# A minibinder against a bacterial HIRAN domain protein

The target was a bacterial HIRAN domain-containing protein, of which the sequence below may be a single domain. The binder was a 71-residue minibinder.

Target sequence: MLSLPAAAEVSEHILLQASPLAGFQYYGGKQVWAEMHEGDVLELVREPQNAYDSRAVRVEWHGIKLGYVPRRDNEAVARLMDRGNRLEARISRLSPSRNPWQRILFEVYLPIR

Starting design: SIIEEVAIEAELLLNEMIDVGEREGPEKGVEDLIREIRRRRIPREQVRAMRLLARALGQPDFEEGIERLLQ

Backbone model:
């Protein structure tokens, strides 16, 4: 269940997927690790011009690039975003693992109007 | 609160058929979706999730078509 803080509007959501963050070791997550918390909002940003993957979806925390939705998980998210849907994402787990793939798990939701 | 979880495969199928509907008309897209739901034996729980997803995506023809399949 997505539990929102008291300031947030109560609404219904569909859980679309849970994914590990790809590429954590290459971007700014290390620098902000101590500031991130489970439940924090993540921004998803389409990168249709990405030379390596036209379906790329960048993941940011407070404007800091953390990495990407994994290539194997990004098709559905990318297509929904390209149709103009506003998706929500939140950190579901933080773990100080030696494996960068295990450090951040996040969930992607579609709000129901 | 989360009221439904949709499998990625079901999500992708619905999106694909919505694309068909935009190109060839919503009736064709819905027919193709129903045929694929049956062919793939998509579990009833996921068909219900697809209906809700169609509603959330503003796709009333698909929502109605899936509802008929569910009864």
């Amino acid at each position: 269940m997505l539990s929102l803080p008291a300031a947030a509007e109560v609404s219904e959501h569909i859980l679309l997927q849970a994914s590990p963050l790809a590429g954590f070791q290459y971007y700014g997550g290390k620098q902000v690790w101590a500031e991130m918390h489970e439940g924090d909002v993540l921004e998803l940003v389409r990168e249709p011009q990405n030379a390596y993957d036209s379906r790329a979806v960048r993941v940011e925390w407070h404007g800091i690039k953390l990495g990407y939705v994994p290539r194997r998980d990004n098709e559905a998210v990318a297509r929904l975003m390209d149709r103009g849907n506003r998706l929500e994402a939140r950190i579901s787990r933080l773990s100080p693992s030696r494996n960068p793939w295990q450090r951040i798990l996040f969930e992607v939701y579609l709000p129901i109007r | 609160s989360i009221i439904e979880e949709v499998a990625i495969e079901a999500e992708l199928l619905l999106n694909e058929m919505i694309d068909v509907g935009e190109r060839e008309g919503p009736e064709k897209g819905v027919e193709d979706l129903i045929r694929e739901i049956r062919r793939r034996r998509i579990p009833r729980e996921q068909v219900r999730a697809m209906r809700l997803l169609a509603r959330a995506l503003g796709q009333p023809d698909f929502e109605e078509g899936i509802e008929r399949l569910l009864q």

All structures and outcomes here were predicted by computer, and none was tested experimentally.

The starting design met the target in three places. Its first six residues lay alongside a target strand, making backbone hydrogen bonds to target Ser11, His13 and Leu15. Its first helix rested against a target helix, covering Glu75 and Ala76 and forming salt bridges with Arg79 and Arg83. Its third helix covered a hydrophobic patch made of target Ile14, Leu80, Leu110 and Ile112.

Each round made one mutation in the template, meaning the best design so far, and compared the variant with it.

## Round 1: Valine in place of Ile2

Binder Ile2, in the opening loop, lay against target Leu15 and Tyr109. Valine shortened it by one carbon. All told, the valine variant was predicted to bind the target about as well as the template, which was kept.

Val2 held both contacts and also touched target Leu2. Either branched hydrophobic side chain apparently covered this spot adequately.

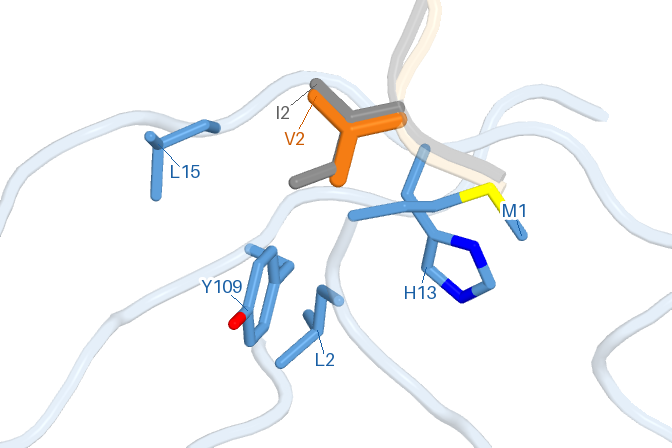
Valine (orange) in place of binder Ile2 (gray), with target residues including Leu2, Leu15 and Tyr109 in blue. Throughout, dashed lines are the polar contacts of just the one model drawn; the text goes by what most predictions agree on, which may be fewer bonds.

## Round 2: Lysine in place of Val6

Val6, on the binder's short strand, touched target Ile14 and Leu16 and shared a backbone hydrogen bond with target Leu15. Lysine brought a long, positively charged side chain. The lysine variant's predicted grip on the target was looser than before, and the template stayed.

The variant could not be placed reliably on the target, so its contacts were unknown. A likely cause was the cost of stripping water from a charge between two hydrophobic side chains.

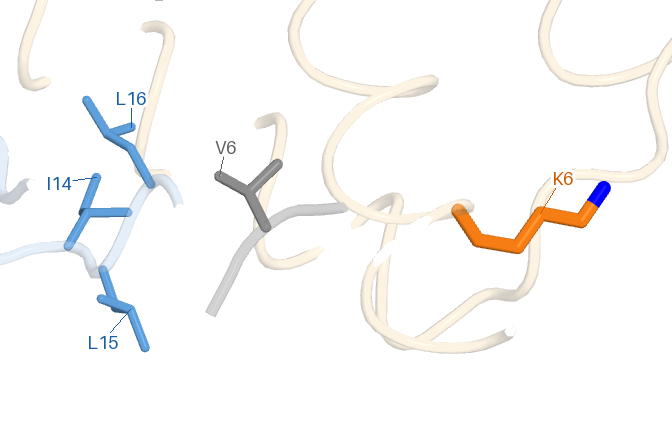
Lysine in place of binder Val6, with the variant laid onto the template's pose beside target Ile14, Leu15 and Leu16.

## Round 3: Serine in place of Leu52

Leu52, in the binder's third helix, rested on target Ile14 and Ile112. With the small, polar serine there, the modelled complex seemed more loosely bound, and leucine was retained.

No trustworthy arrangement of the two proteins emerged. Serine was probably too short and too polar to cover the two isoleucines as leucine had.

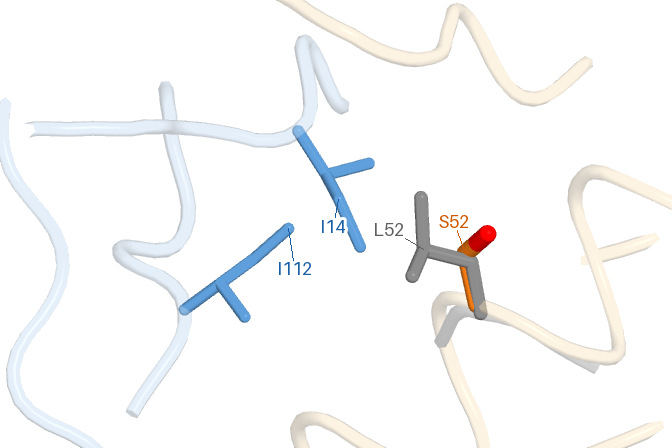
Serine in place of binder Leu52, shown with target Ile14 and Ile112.

## Round 4: Leucine in place of Asn15

Asn15, in the binder's first helix, only grazed target Arg79, Leu80 and Arg83. Leucine offered similar size without the polar amide. Placed in the template, it seemed highly favorable to predicted binding, and this variant became the new template.

Binder Leu15 settled against target Arg79 and Leu80. Two contacts faded elsewhere, binder Val6 with target Leu16 and binder Ile18 with target Arg83. The gain probably came from burying nonpolar surface: an arginine has a hydrocarbon stalk beneath its charged tip, and next to a leucine that stalk can form one wall of a hydrophobic site. Leucine also favors a helix more than asparagine does.

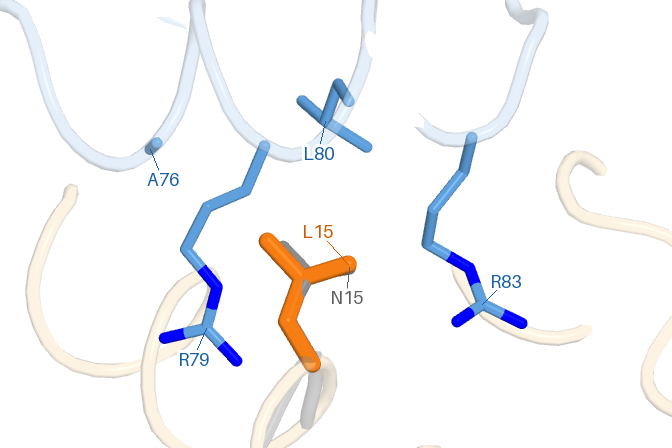
Leucine in place of binder Asn15, shown with target Ala76, Arg79, Leu80 and Arg83.

## Round 5: Tyrosine in place of Ile8

Ile8, early in the binder's first helix, touched target Gln17. When tyrosine, with its ring and hydroxyl, was put there, binding to the target was expected to weaken. The template was unchanged.

Tyr8 left Gln17, lay against target Asp73 and Ala76, and hydrogen-bonded to the target backbone at Asp73, Glu75 and Ala76. Binder Val6 also regained target Leu16, and binder Leu15 reached target Ala76. These added contacts did not explain the decline, though new hydrogen bonds often just replace bonds to water.

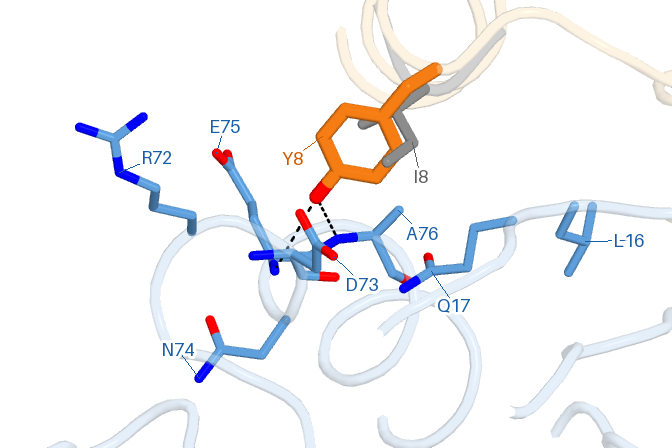
Tyrosine in place of binder Ile8, with target residues including Gln17, Asp73, Glu75 and Ala76.

## Round 6: Isoleucine in place of Val6

In this template, binder Val6 touched target Ile14 and kept its backbone bond to target Leu15. Isoleucine added one carbon. If this mutation was made, binding was predicted to be poorer, so valine stayed.

Ile6 preserved both interactions and reached target Leu16, while binder Leu15 picked up target Ala76, so the contacts showed no obvious defect. Since lysine had also fared worse, one inference was that the paired strands left little room for anything larger than valine.

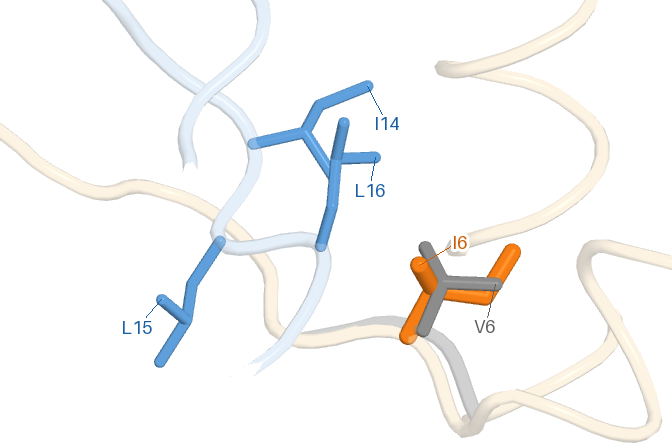
Isoleucine in place of binder Val6, shown with target Ile14, Leu15 and Leu16.

## Round 7: Glutamate in place of Ile18

Ile18, in the binder's first helix, made only glancing contact with target Arg83. Glutamate put a negative charge near that arginine. All told, the glutamate variant was computed to bind the target more weakly, and it was set aside.

Glu18 formed a salt bridge with Arg83, and binder Leu15 also touched that arginine, but binder Glu22 lost its own bridge to it. One ion pair had thus replaced another, perhaps at the price of crowding like charges beside binder Asp19 and Glu22.

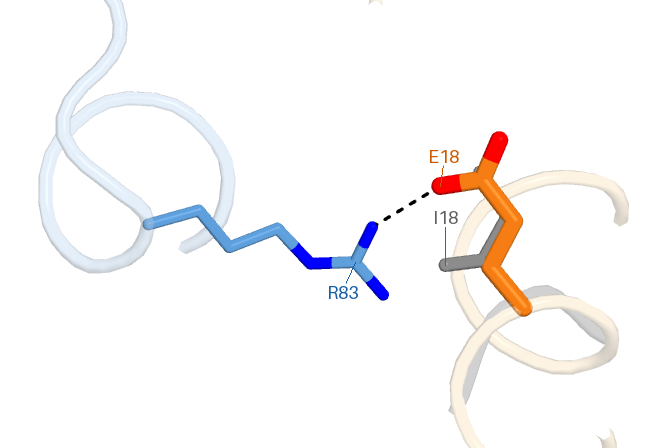
Glutamate in place of binder Ile18, shown with target Arg83.

## Round 8: Histidine in place of Leu57

Leu57, in the binder's third helix, nestled against target Leu80 and Leu110. Histidine introduced a flat, polar ring. The histidine variant's modelled grip on the target was far looser than before, and leucine remained.

His57 touched target Leu80 and Arg83 but not Leu110. Elsewhere, binder Ile8 lost target Gln17, binder Val6 regained target Leu16, and binder Leu15 gained a backbone hydrogen bond to target Arg79. The ring's nitrogens were probably ill suited to this oily patch, and the scattered changes suggested that the binder had shifted.

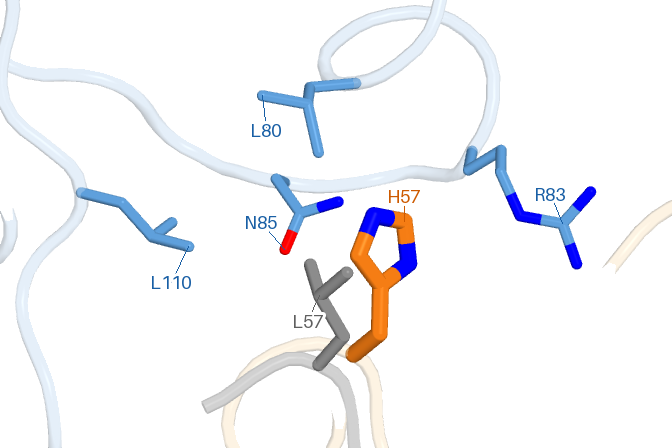
Histidine in place of binder Leu57, shown with target Leu80, Arg83, Asn85 and Leu110.

## Round 9: Threonine in place of Glu11

Glu11, in the binder's first helix, leaned on target Leu16 and made no salt bridge to the target. With the shorter, uncharged threonine, the predicted complex seemed more tightly bound. This variant became the template, carrying both Leu15 and Thr11.

Thr11 sat against target Ala76. Binder Val6 recovered target Leu16, while binder Leu57 lost target Leu110. Removing an unpaired charge from nonpolar surroundings was a plausible source of the gain, and the compact side chain may have fitted there more easily.

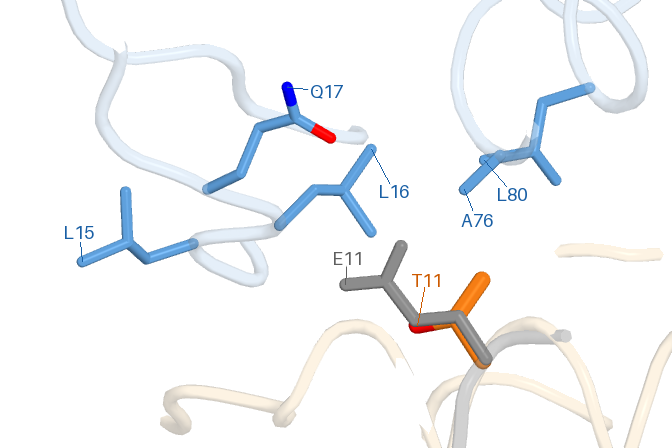
Threonine in place of binder Glu11, with target residues including Leu16, Ala76 and Leu80.

## Round 10: Methionine in place of Ala56

Ala56, in the binder's third helix, now touched target Leu110. The longer, flexible methionine, when placed in the template, seemed inconsequential for predicted binding and was not carried forward.

Met56 kept Leu110 and extended to target Ile112. The extra burial may have been offset by the cost of holding a flexible side chain still.

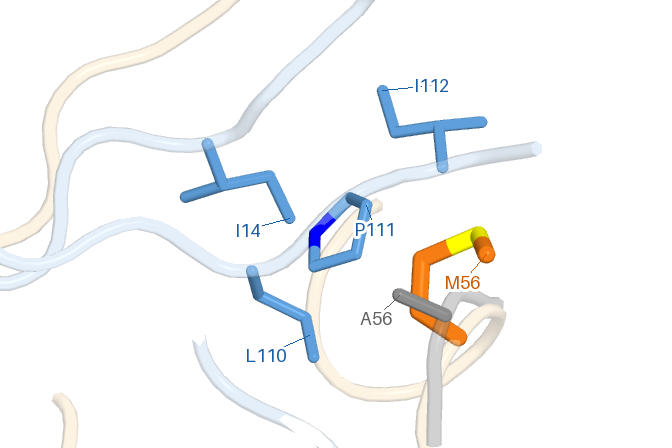
Methionine in place of binder Ala56, shown with target Ile14, Leu110, Pro111 and Ile112.

## Round 11: Proline in place of Asp19

Asp19, in the binder's first helix, formed salt bridges with target Arg79 and Arg83. Proline has no charge and tends to disturb helices. When it was introduced, binding was expected to persist about unchanged, and the template stood.

Pro19 lost both bridges and merely brushed Arg83, while binder Leu57 regained target Leu110. The bridges probably contributed little, as is common where water competes for the charges. Why proline carried no evident penalty in a helix was unclear.

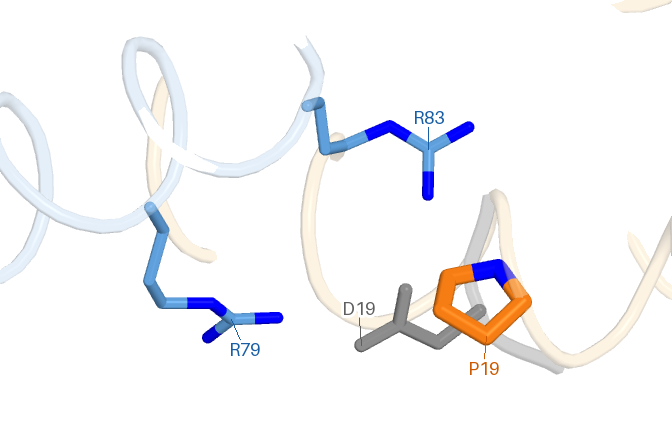
Proline in place of binder Asp19, shown with target Arg79 and Arg83.

## Round 12: Valine in place of Ile3

Ile3, in the binder's opening loop, touched target Glu12 and Ile112 and shared a backbone hydrogen bond with target His13. If it was trimmed to valine, predicted binding was comparable. The template kept isoleucine.

Val3 held Glu12 and the backbone bond but no longer reached Ile112, and binder Leu57 regained target Leu110. The backbone pairing may have mattered more here than the side chain's reach.

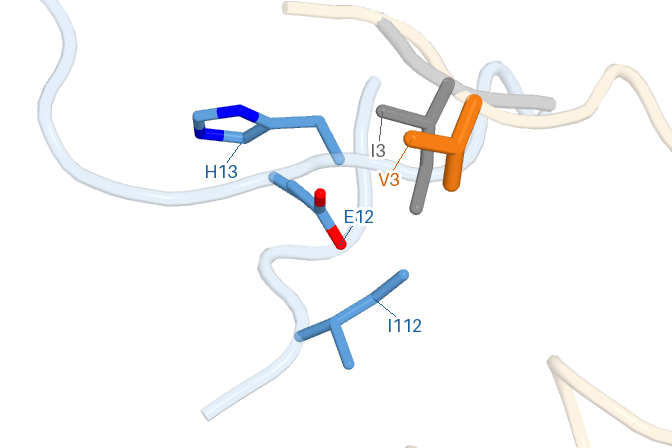
Valine in place of binder Ile3, shown with target Glu12, His13 and Ile112.

## Round 13: Arginine in place of Glu5

Glu5, on the binder's strand, lay across target Leu15. Arginine reversed its charge. All told, the arginine variant was predicted to bind the target much as before, and it was not adopted.

Arg5 rested on the same leucine. The contact probably used the hydrocarbon portion common to both side chains, leaving the charge with little to do.

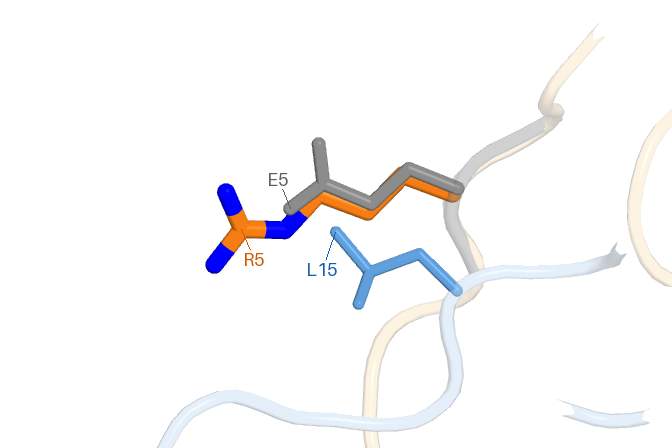
Arginine in place of binder Glu5, shown with target Leu15.

## Round 14: Tryptophan in place of Leu15

The binder's Leu15 sat against target Arg79 and Leu80. Tryptophan kept the position hydrophobic but made it much bulkier. The tryptophan variant's computed grip on the target was far looser than before, so leucine stayed.

Trp15 touched both residues and added target Arg83, so the contacts alone did not account for the loss. Its rigid double ring may have wedged the helices apart. Taken with asparagine, this suggested a site that needed both nonpolar character and moderate size.

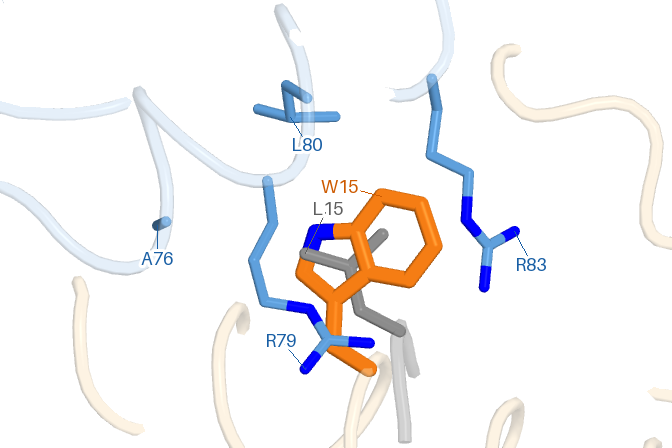
Tryptophan in place of binder Leu15, shown with target Ala76, Arg79, Leu80 and Arg83.

## Round 15: Glutamate in place of Asp19

Binder Asp19 still bridged target Arg79 and Arg83. With glutamate, which carries the same charge on a longer side chain, the modelled complex seemed about as tightly bound. Aspartate was retained.

Glu19 paired only with Arg79. Having two bridges, one or none at this position had given similar outcomes, which supported the inference that they added little.

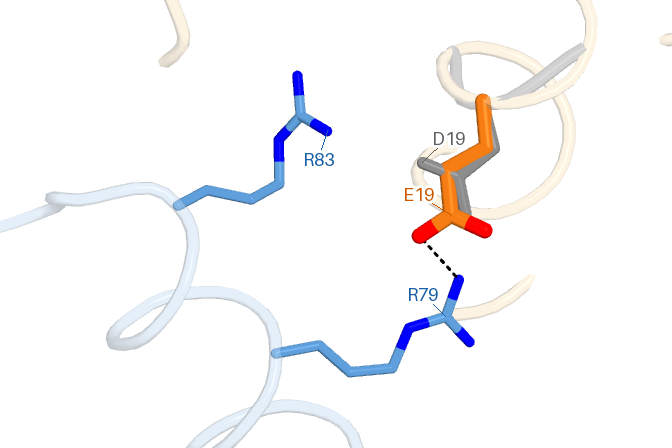
Glutamate in place of binder Asp19, shown with target Arg79 and Arg83.

## Round 16: Methionine in place of Glu5

Binder Glu5, lying on target Leu15, was exchanged for the nonpolar methionine. If this mutation was made, binding was expected to be comparable, and the template was left alone.

Met5 made the same contact. Negative, positive and neutral side chains had all served alike, presumably because each laid a few carbons across the leucine.

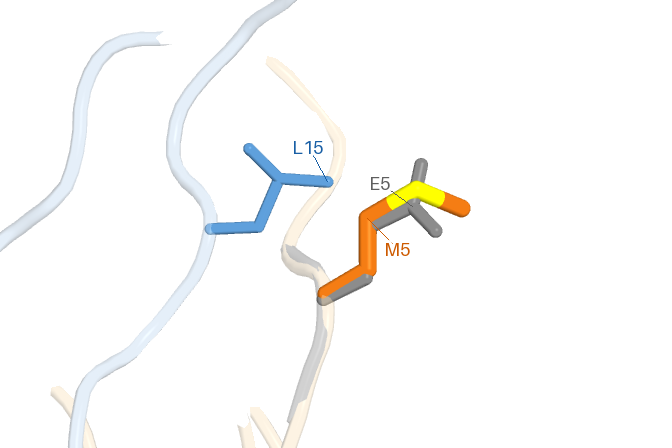
Methionine in place of binder Glu5, shown with target Leu15.

## The best design and what the target wanted

The best design was the variant from round 9, with leucine in place of Asn15 and threonine in place of Glu11. It was predicted to bind far better than the starting design, and its interface was modelled with confidence.

Final sequence: SIIEEVAIEATLLLLEMIDVGEREGPEKGVEDLIREIRRRRIPREQVRAMRLLARALGQPDFEEGIERLLQ

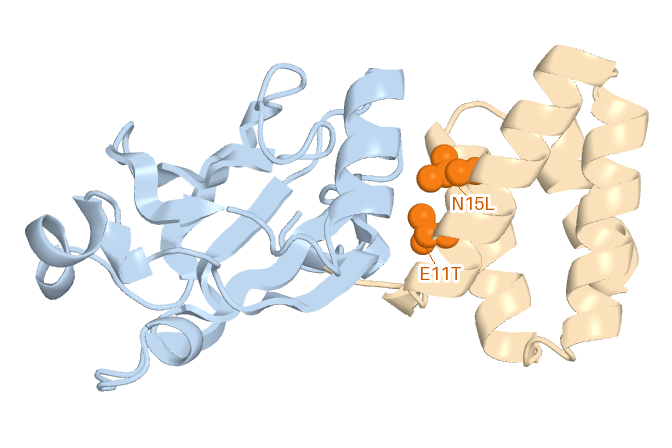
The whole final complex, with the target in pale blue, the binder in pale orange, and binder Thr11 and Leu15 as orange spheres.

The predictions favored a closely fitted hydrophobic interface beside a backbone-paired strand. On the binder's first helix, they favored leucine at position 15 against target Arg79 and Leu80, and the small, uncharged threonine at position 11 against target Ala76. Isoleucine was preferred to tyrosine at binder position 8 and to glutamate at 18. On the binder's strand, they favored valine at position 6 against target Ile14 and Leu16. On its third helix, they favored leucine at 52, over target Ile14 and Ile112, and at 57, against target Leu80.

Binder positions 2, 3, 5, 19 and 56 tolerated the mutations tried. Binder Glu16, Asp19 and Glu22 formed salt bridges with target Arg79 or Arg83 in the final complex, but only Asp19 was varied, and its bridges appeared dispensable.

The predictions argued against charged or polar side chains at binder positions 6, 15, 52 and 57, and against extra bulk at 6, 8 and 15. Several variants gained contacts yet were predicted to bind more weakly, so what the predictions favored was a side chain matched to its site in both size and polarity.